Designing an antibody Fv against a TIGR03792 family protein

The starting design is an antibody Fv that sits across neighbouring helices and a short loop of a TIGR03792 family protein from Rhodobacterales. All structures here are computed, and every verdict on binding comes from a prediction rather than a measurement.

Target sequence: MVIEHLTVRVPLSLQAAYLANDAAIWTATLAAQPGFISKETWRDAATPEMLHLIIRWASRDQWKAVPRATLEATESAFAAALGQSIPIQSCTDLDVLTPVA

Starting design: VH: QVQLQQSGAELVKPGASVKLSCKASGYTFTDYGINWVRQRPEQGLEWIGWIFINDGKTQYNEKFKGKATLTTDTSSSTAYMQLSRLTSEDSAVYFCARGSGADDRIYWGQGTLVTVSA VL: DIVMTQSPATLSVTPGDRVSLSCRASQSIIFFLHWYQQKSHESPRLLIKYTKTLVSGIPSRFSGSGSGSDFTLSINSVEPEDVGVYYCQNQFLLPWTFGAGTKLELK

Predicted starting complex, target first:
């Protein structure tokens, strides 16, 4: 299991619209892809305009197999629905380590 | 009450340019994008492009690149579309529409008729 | 470009009829399909977004279904005020494209 960890800066006044459109467009699109497990959004306690998107994938191969055309189309639909561009500040690729019983 | 008031009908000659306006009221203009759509007789609806008011970013239907140019004037809450090198194929009604943003409604202007005639 | 194919081109109905309007995309648009109504001499009006989400203020007799490349708009009891042209739109893959429309008219 691997984590796609994204950060974005979203003004507080825009966060409700951001979360609603992210769920309806991005999360809905990714949930249809093989290997998608879950997505959570965390607000940074020290910097409340910073949102952390935590996406769990069954494997890195499945995450990286999402078609580029799907990603580009989804981002275009999301930006248009939001009426603004909110760039990703960082993307971190993480392995989930499981303790040995 | 959200309103998009479009400029009046245009009668122009082939090869000319025209600049259509779409004046917004009843909402915060910078919070929403503006889309432009063409409707030709018997040919239905065609999406031309959108523009974000907050940063001026645009996306065009490739078919209209070089034909349409989208701009805004935030001080007057007005979106513009310039159409260049007009031909008879450009005769149509042109709509502006506010995107949904955080609102689940889309508001349309009344349309502007452009007639290209020799 | 995604071609959106609507059928039938014209549908003649009697008030009270249950009707279904078809829309097909030339490739998958997942669920990013919107339905618009345009009455004579008016601007289009959004009825349904994302395949099946009814827009606030639209009568509950309208519903949407489908996924992938095949979509349906249903009106469970047509009223005289429903006369007009209905368009589907791909709003997923650029350029966003509309179907040619289905004209709904009274017999």
């Amino acid at each position: 299991m691997v984590i796609e960890h994204l950060t974005v800066r979203v003004p507080l006044s825009l966060q409700a619209a951001y979360l609603a459109n992210d769920a309806a467009i991005w999360t809905a699109t990714l949930a249809a892809q093989p290997g998608f497990i879950s997505k959570e959004t965390w607000r940074d306690a020290a910097t409340p305009e910073m949102l952390h998107l935590i996406i769990r994938w069954a494997s890195r191969d499945q995450w990286k197999a999402v078609p580029r055309a799907t990603l580009e189309a989804t981002e275009s639909a999301f930006a248009a629905a939001l009426g603004q561009s909110i760039p990703i500040q960082s993307c971190t690729d993480l392995d989930v380590l499981t303790p040995v019983a | 009450q959200v309103q998009l008031q479009q400029s009046g009908a245009e009668l122009v000659k082939p090869g000319a340019s025209v600049k259509l306006s779409c004046k917004a009221s009843g909402y915060t203009f910078t919070d929403y994008g503006i889309n432009w759509v063409r409707q030709r007789p018997e040919q239905g609806l065609e999406w031309i492009g959108w523009i974000f008011i907050n940063d001026g970013k645009t996306q065009y239907n490739e078919k209209f690149k070089g034909k349409a140019t989208l701009t805004t004037d935030t001080s007057s809450s007005t979106a513009y579309m310039q159409l260049s090198r007009l031909t008879s194929e450009d005769s149509a009604v042109y709509f502006c529409a506010r995107g949904s943003g955080a609102d689940d409604r889309i508001y349309w202007g009344q349309g502007t008729l452009v007639t290209v005639s020799a | 470009d995604i071609v959106m194919t609507q059928s039938p081109a014209t549908l003649s109905v009697t008030p009270g009829d249950r009707v279904s309007l078809s829309c097909r995309a030339s490739q998958s648009i997942i669920f990013f399909l919107h339905w618009y109504q345009q009455k004579s001499h008016e601007s289009p009006r959004l009825l349904i977004k994302y395949t099946k989400t009814l827009v606030s203020g639209i009568p509950s007799r309208f519903s949407g279904s489908g996924s992938g490349s095949d979509f349906t708009l249903s009106i469970n009891s047509v009223e005289p005020e429903d006369v007009g042209v209905y368009y589907c739109q791909n709003q997923f893959l650029l350029p966003w494209t509309f179907g040619a429309g289905t004209k709904l008219e009274l017999k």

Numbering runs sequentially along each chain, with no antibody scheme applied. VL lies over the helices, with its Phe31 on target Ala28, its Phe32 and Tyr50 on target Ile25, and its Phe92 on target Ala73. VL Trp96 and VH Trp50 both meet target Ala80. VH Phe52 covers target Ala79, Ala80, Gly83 and Gln84, where helix turns into loop. VH Asn54 hydrogen-bonds to target Gln84, and VH Gly101 makes a backbone-to-backbone hydrogen bond with target Ala81.

What does VH F52Y, in CDR-H2, do to the starting design?

Result: Computed binding goes down sharply, and the variant has no reliable pose. Phe52 lies against the end of a target helix, and tyrosine differs from it only by a hydroxyl. That group may lack room or a hydrogen-bond partner there. The starting design remains the running best.

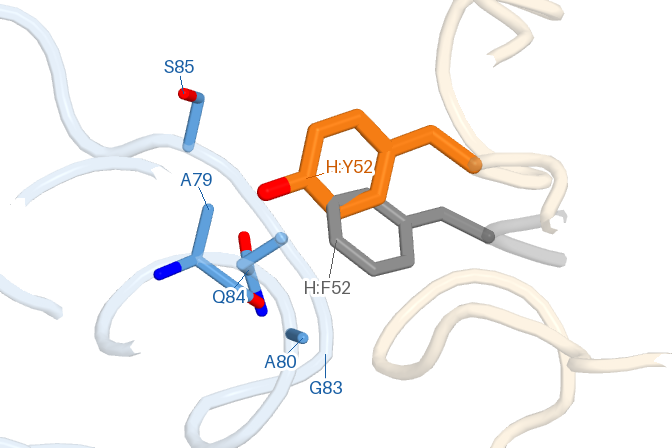
VH F52Y beside target Ala79, Ala80, Gly83 and Gln84, with the old side chain gray, the new one orange and target residues blue. In every panel, a dashed line is a polar contact in that particular model; only those that persist from model to model count as bonds in the text.

How does the starting design respond to VH F52L/G101T with VL F92V/L94W?

Result: The variant scores far below it in the prediction and cannot be placed with confidence. It shrinks the side chains covering the target loop and Ala73, adds a branched side chain at the backbone bond to target Ala81, and puts a large ring where VL Leu94 only grazes target Ser76. No single replacement can be blamed, and none is kept.

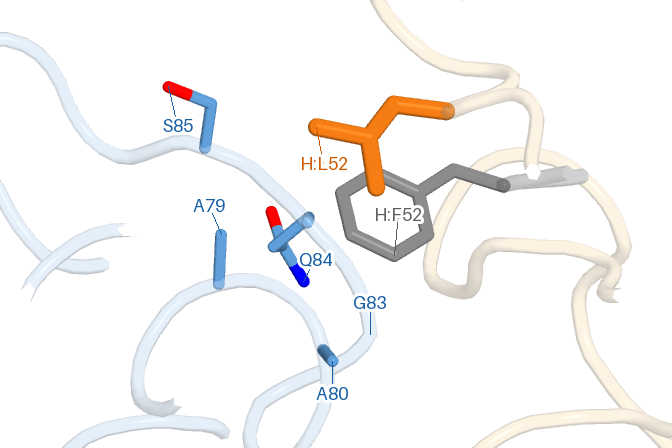
VH F52L near target Ala79, Ala80, Gly83 and Gln84.

What follows from VL F32I, in CDR-L1?

Result: It comes out far behind in the prediction, with no trustworthy pose. Phe32 rests on target Ile25. Isoleucine is also hydrophobic but shorter, so with these neighbours it may leave too much of the helix face uncovered.

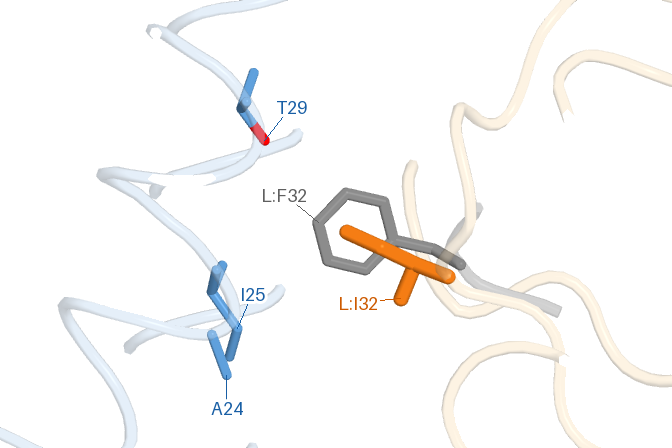
VL F32I, laid onto the earlier pose, with target Ala24, Ile25 and Thr29.

What about VL F32Y at the same position?

Result: Computed binding goes up. Tyr32 keeps the contact with target Ile25, reaches target Ala77 and hydrogen-bonds to target Thr29 and Thr74. Its hydroxyl probably suits this spot because the threonines offer polar partners on both helices. VL Phe92 also gains target Thr70, while VH Trp50 loses target Ala80 and VH Asn54 loses target Gln84. This variant becomes the running best.

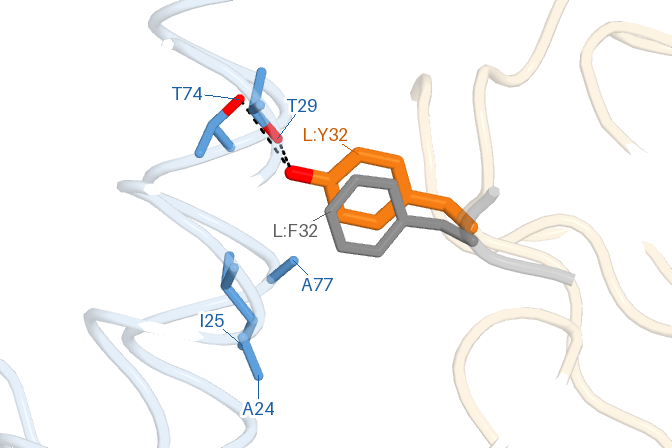
VL F32Y among target Ile25, Thr29, Thr74 and Ala77.

How does the running best fare with VL F92V, in CDR-L3?

Result: Predicted binding falls steeply, and the pose becomes uncertain. Phe92 spans target Thr70 and Ala73, about a helical turn apart, and valine is probably too short to do so. This replacement may also have contributed to the earlier loss in which it took part.

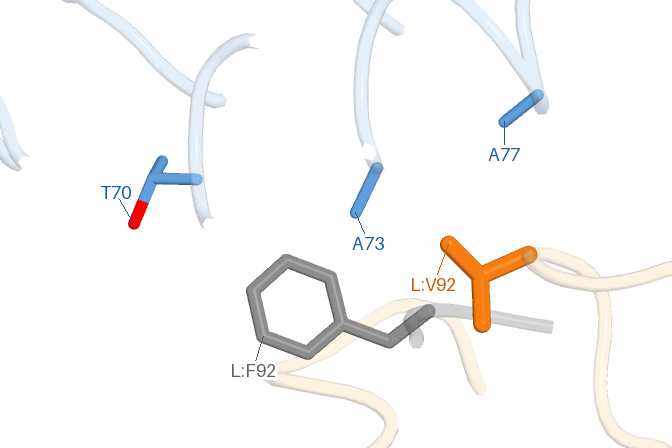
VL F92V by target Thr70, Ala73 and Ala77.

What is the effect of VH D31E/G33A/G101A with VL I30G?

Result: The prediction puts this variant far below the running best and finds no dependable pose. VH Asp31 and Gly33 only brush the target around Leu82 to Gln84, and VL Ile30 only brushes target Thr29. A methyl group at VH 101 could crowd the backbone bond to target Ala81, but that replacement is not tested alone.

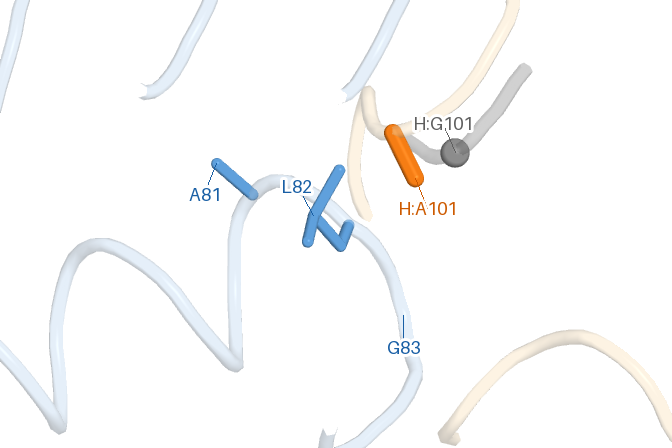
VH G101A, laid onto the earlier pose, near target Ala81, Leu82 and Gly83.

Where does VL Y32W leave the design?

Result: It lands far behind in the prediction, without a credible pose. Tryptophan lacks the hydroxyl with which Tyr32 bonds to target Thr29 and Thr74, and its double ring may be too wide for the space between target Ile25 and Ala77. Tyr32 stays.

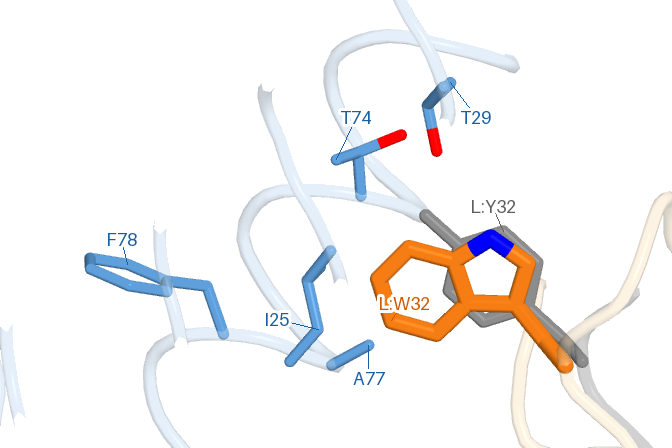
VL Y32W, laid onto the earlier pose, with target Ile25, Thr29, Thr74, Ala77 and Phe78.

What happens with VL L93Y, in CDR-L3?

Result: The variant scores above the running best in the prediction and takes its place. Leu93 contacts target Ala69, whereas Tyr93 covers both Ala69 and Ala73, plausibly because a flat ring lies well over small methyl groups. VL Phe92 adds target Thr74 and VL Tyr32 gains a hydrogen bond to the backbone of target Ile25, although VL Phe31 loses its contact with target Thr29.

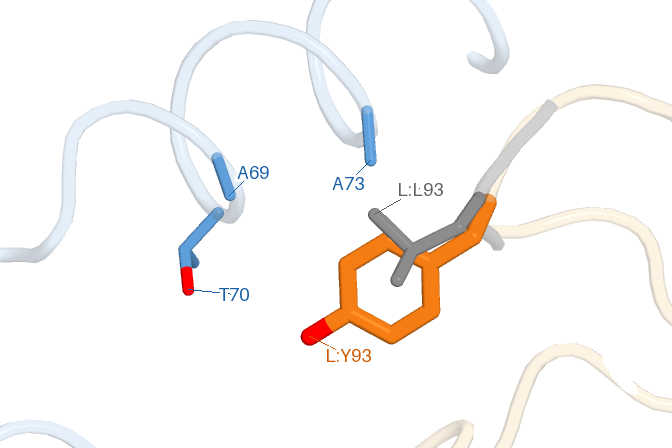
VL L93Y with target Ala69, Thr70 and Ala73.

What does VH F52L do on its own?

Result: Computed binding stays about level. Leucine gives up target Ala79 and Ala80, keeps Gly83 and Gln84, and picks up Ser85. VH Asn54 regains packing on target Gln84, while VL Phe92 loses target Thr74. In this background a nonpolar side chain seems sufficient, even without a ring. The running best keeps Phe52.

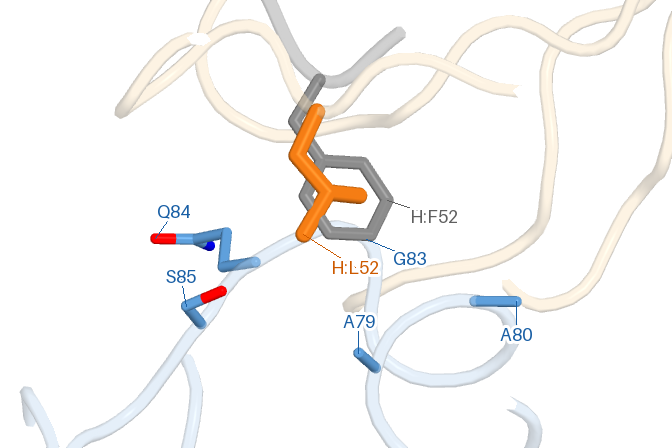
VH F52L alongside target Ala79, Ala80, Gly83, Gln84 and Ser85.

How does VL F31I, in CDR-L1, compare with the running best?

Result: It scores far below in the prediction. Phe31 lies on target Ala28, but isoleucine merely grazes target Ala24. VL Phe92 also loses target Thr70, and VL Tyr93 loses target Ala69. These wider losses suggest that the ring helps seat VL across both helices, and Phe31 is retained.

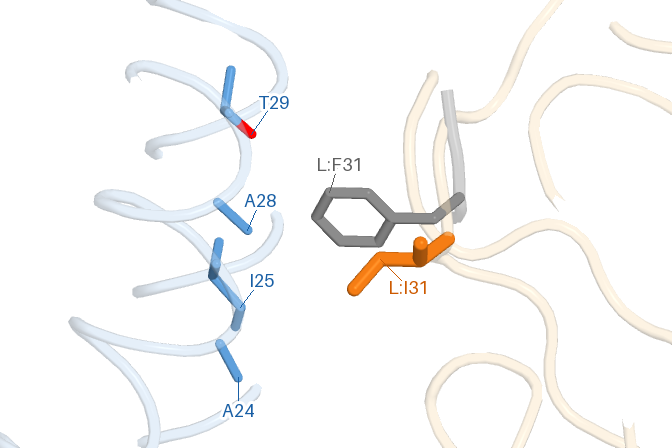
VL F31I near target Ala24, Ile25, Ala28 and Thr29.

What comes of VH A102G/I106E with VL Y32I/Q91F?

Result: This variant comes out ahead in the prediction and becomes the running best, with all its replacements carried forward. VL Gln91 hardly reaches target Ala77, whereas Phe91 packs against Ala77 and Ala80. VL Ile32 gives up the tyrosine's hydrogen bonds and only skims target Ile25, Thr29 and Ala77. VH 102 touches the target lightly before and after, and VH 106 makes no lasting contact in either form.

Elsewhere, VH Gly101 gains a backbone hydrogen bond to target Asn21, VH Asn54 packs on target Gln84 and VL Ile30 packs on target Thr29. VH Ser100 loses its bonds to the backbone of target Ala81 and Gly83. Isoleucine at VL 32 fares badly in the starting design, so its setting appears to matter. Phe91 may supply packing that makes up for it, though the replacements are not separated here.

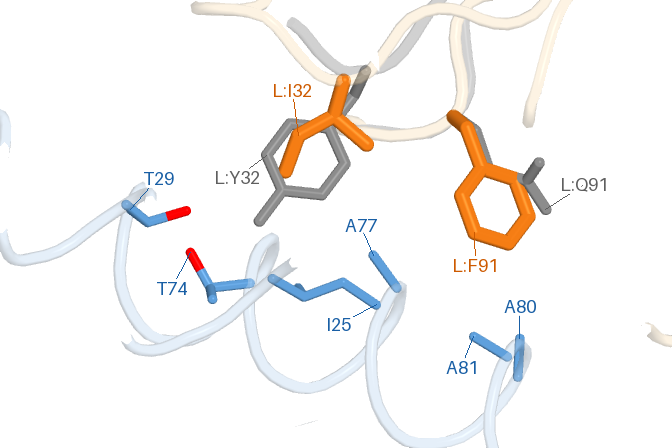
VL Y32I/Q91F with target Ile25, Thr29, Thr74, Ala77 and Ala80.

How does the design respond to VH F52N/K57L/G102Y with VL F91M?

Result: Computed binding goes down a long way, and no convincing pose emerges. A small polar residue replaces VH Phe52 over target Ala79 to Ser85, and leucine cannot make VH Lys57's hydrogen bond to target Ser85. A ring enters at VH 102 near target Ala17, while VL 91 loses its ring on target Ala77 and Ala80. Any of these could contribute, and none is kept.

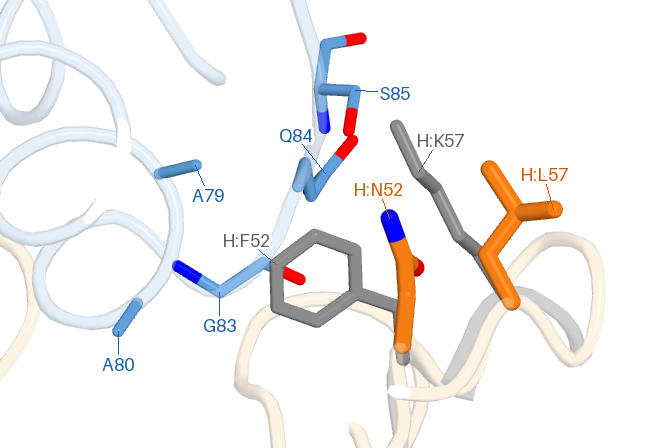
VH F52N/K57L, laid onto the earlier pose, by target Ala79, Ala80, Gly83, Gln84 and Ser85.

What does VH Y32T, in CDR-H1, change?

Result: The variant falls behind the running best in the prediction. VH Tyr32 only just touches target Gly83, and threonine sits equally lightly against target Leu82 and Gly83. The contacts do not explain the loss. The tyrosine stays.

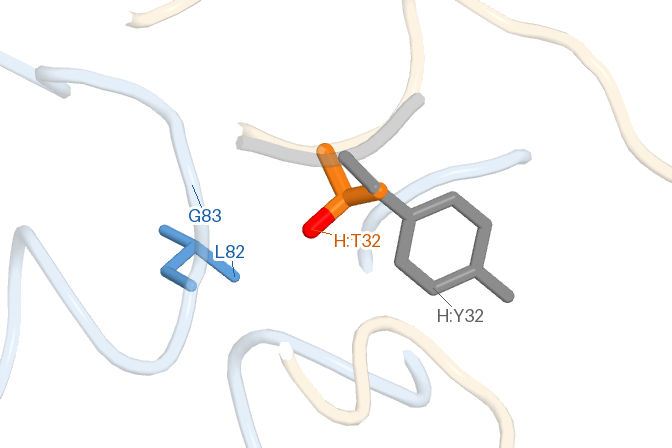
VH Y32T next to target Leu82 and Gly83.

What is the outcome of VH K57Q, in CDR-H2?

Result: Predicted binding is essentially unchanged. Lysine's hydrogen bond to target Ser85 gives way to a faint touch, and VL Trp96 loses target Ser76. That bond therefore seems to add little. The running best continues with Lys57.

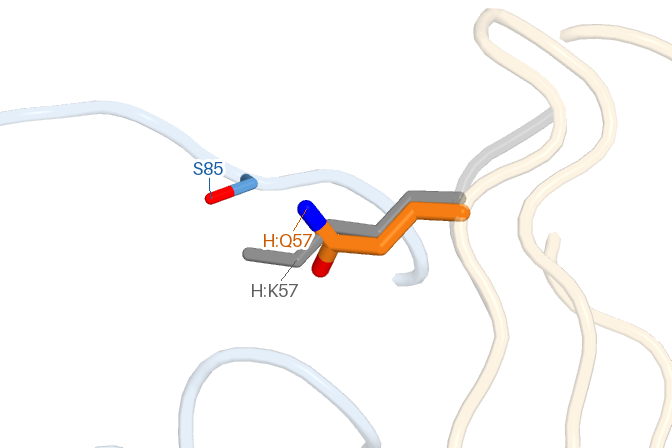
VH K57Q beside target Ser85.

How does VL F91L, in CDR-L3, fare?

Result: Computed binding goes down. Phe91 packs on target Ala77 and Ala80, while leucine scarcely reaches Ala77. VH Trp50 gains target Ala80, but VL Leu94 and Trp96 both lose target Ser76. With only this position changed, the comparison supports a real contribution from the ring, and Phe91 stays.

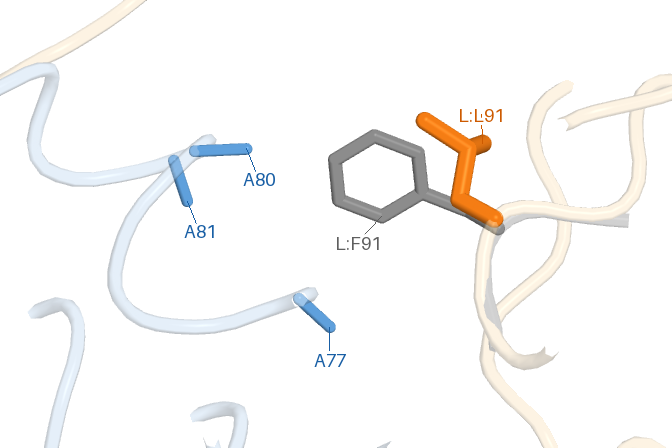
VL F91L with target Ala77, Ala80 and Ala81.

The best design overall differs from the start by VH A102G/I106E and VL F32I/Q91F/L93Y. It scores far above the start in the prediction, and its modelled interface is confident.

Final design: VH: QVQLQQSGAELVKPGASVKLSCKASGYTFTDYGINWVRQRPEQGLEWIGWIFINDGKTQYNEKFKGKATLTTDTSSSTAYMQLSRLTSEDSAVYFCARGSGGDDREYWGQGTLVTVSA VL: DIVMTQSPATLSVTPGDRVSLSCRASQSIIFILHWYQQKSHESPRLLIKYTKTLVSGIPSRFSGSGSGSDFTLSINSVEPEDVGVYYCQNFFYLPWTFGAGTKLELK

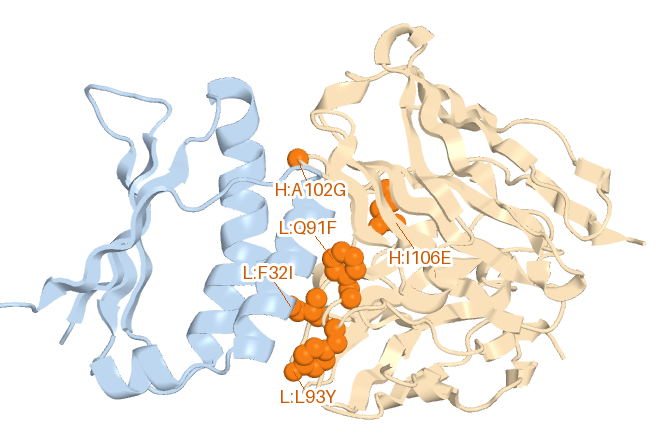
The final complex, with the target pale blue, the binder pale orange and side chains that differ from the start as orange spheres.

For this target, the predictions favor broad aromatic side chains over the alanine-rich helices: VL Phe31 on target Ala28, VL Phe91 on target Ala77 and Ala80, VL Phe92 on target Thr70, Ala73 and Thr74, and VL Tyr93 on target Ala73. VL Tyr50 and Trp96 add further cover but are never varied. At the target loop, the predictions favor a nonpolar VH 52, either phenylalanine or leucine. VH Gly101 bonds through its backbone to target Asn21 and Ala81, and is replaced only in combinations that score poorly. VH Lys57's bond to target Ser85 appears optional.

VL 32 depends on its setting: tyrosine improves the starting design's predicted binding, while isoleucine does well only in the combination that brings in Phe91. The predictions argue against smaller aliphatic residues at VL 31, 91 and 92, tryptophan at VL 32, tyrosine at VH 52 and threonine at VH 32.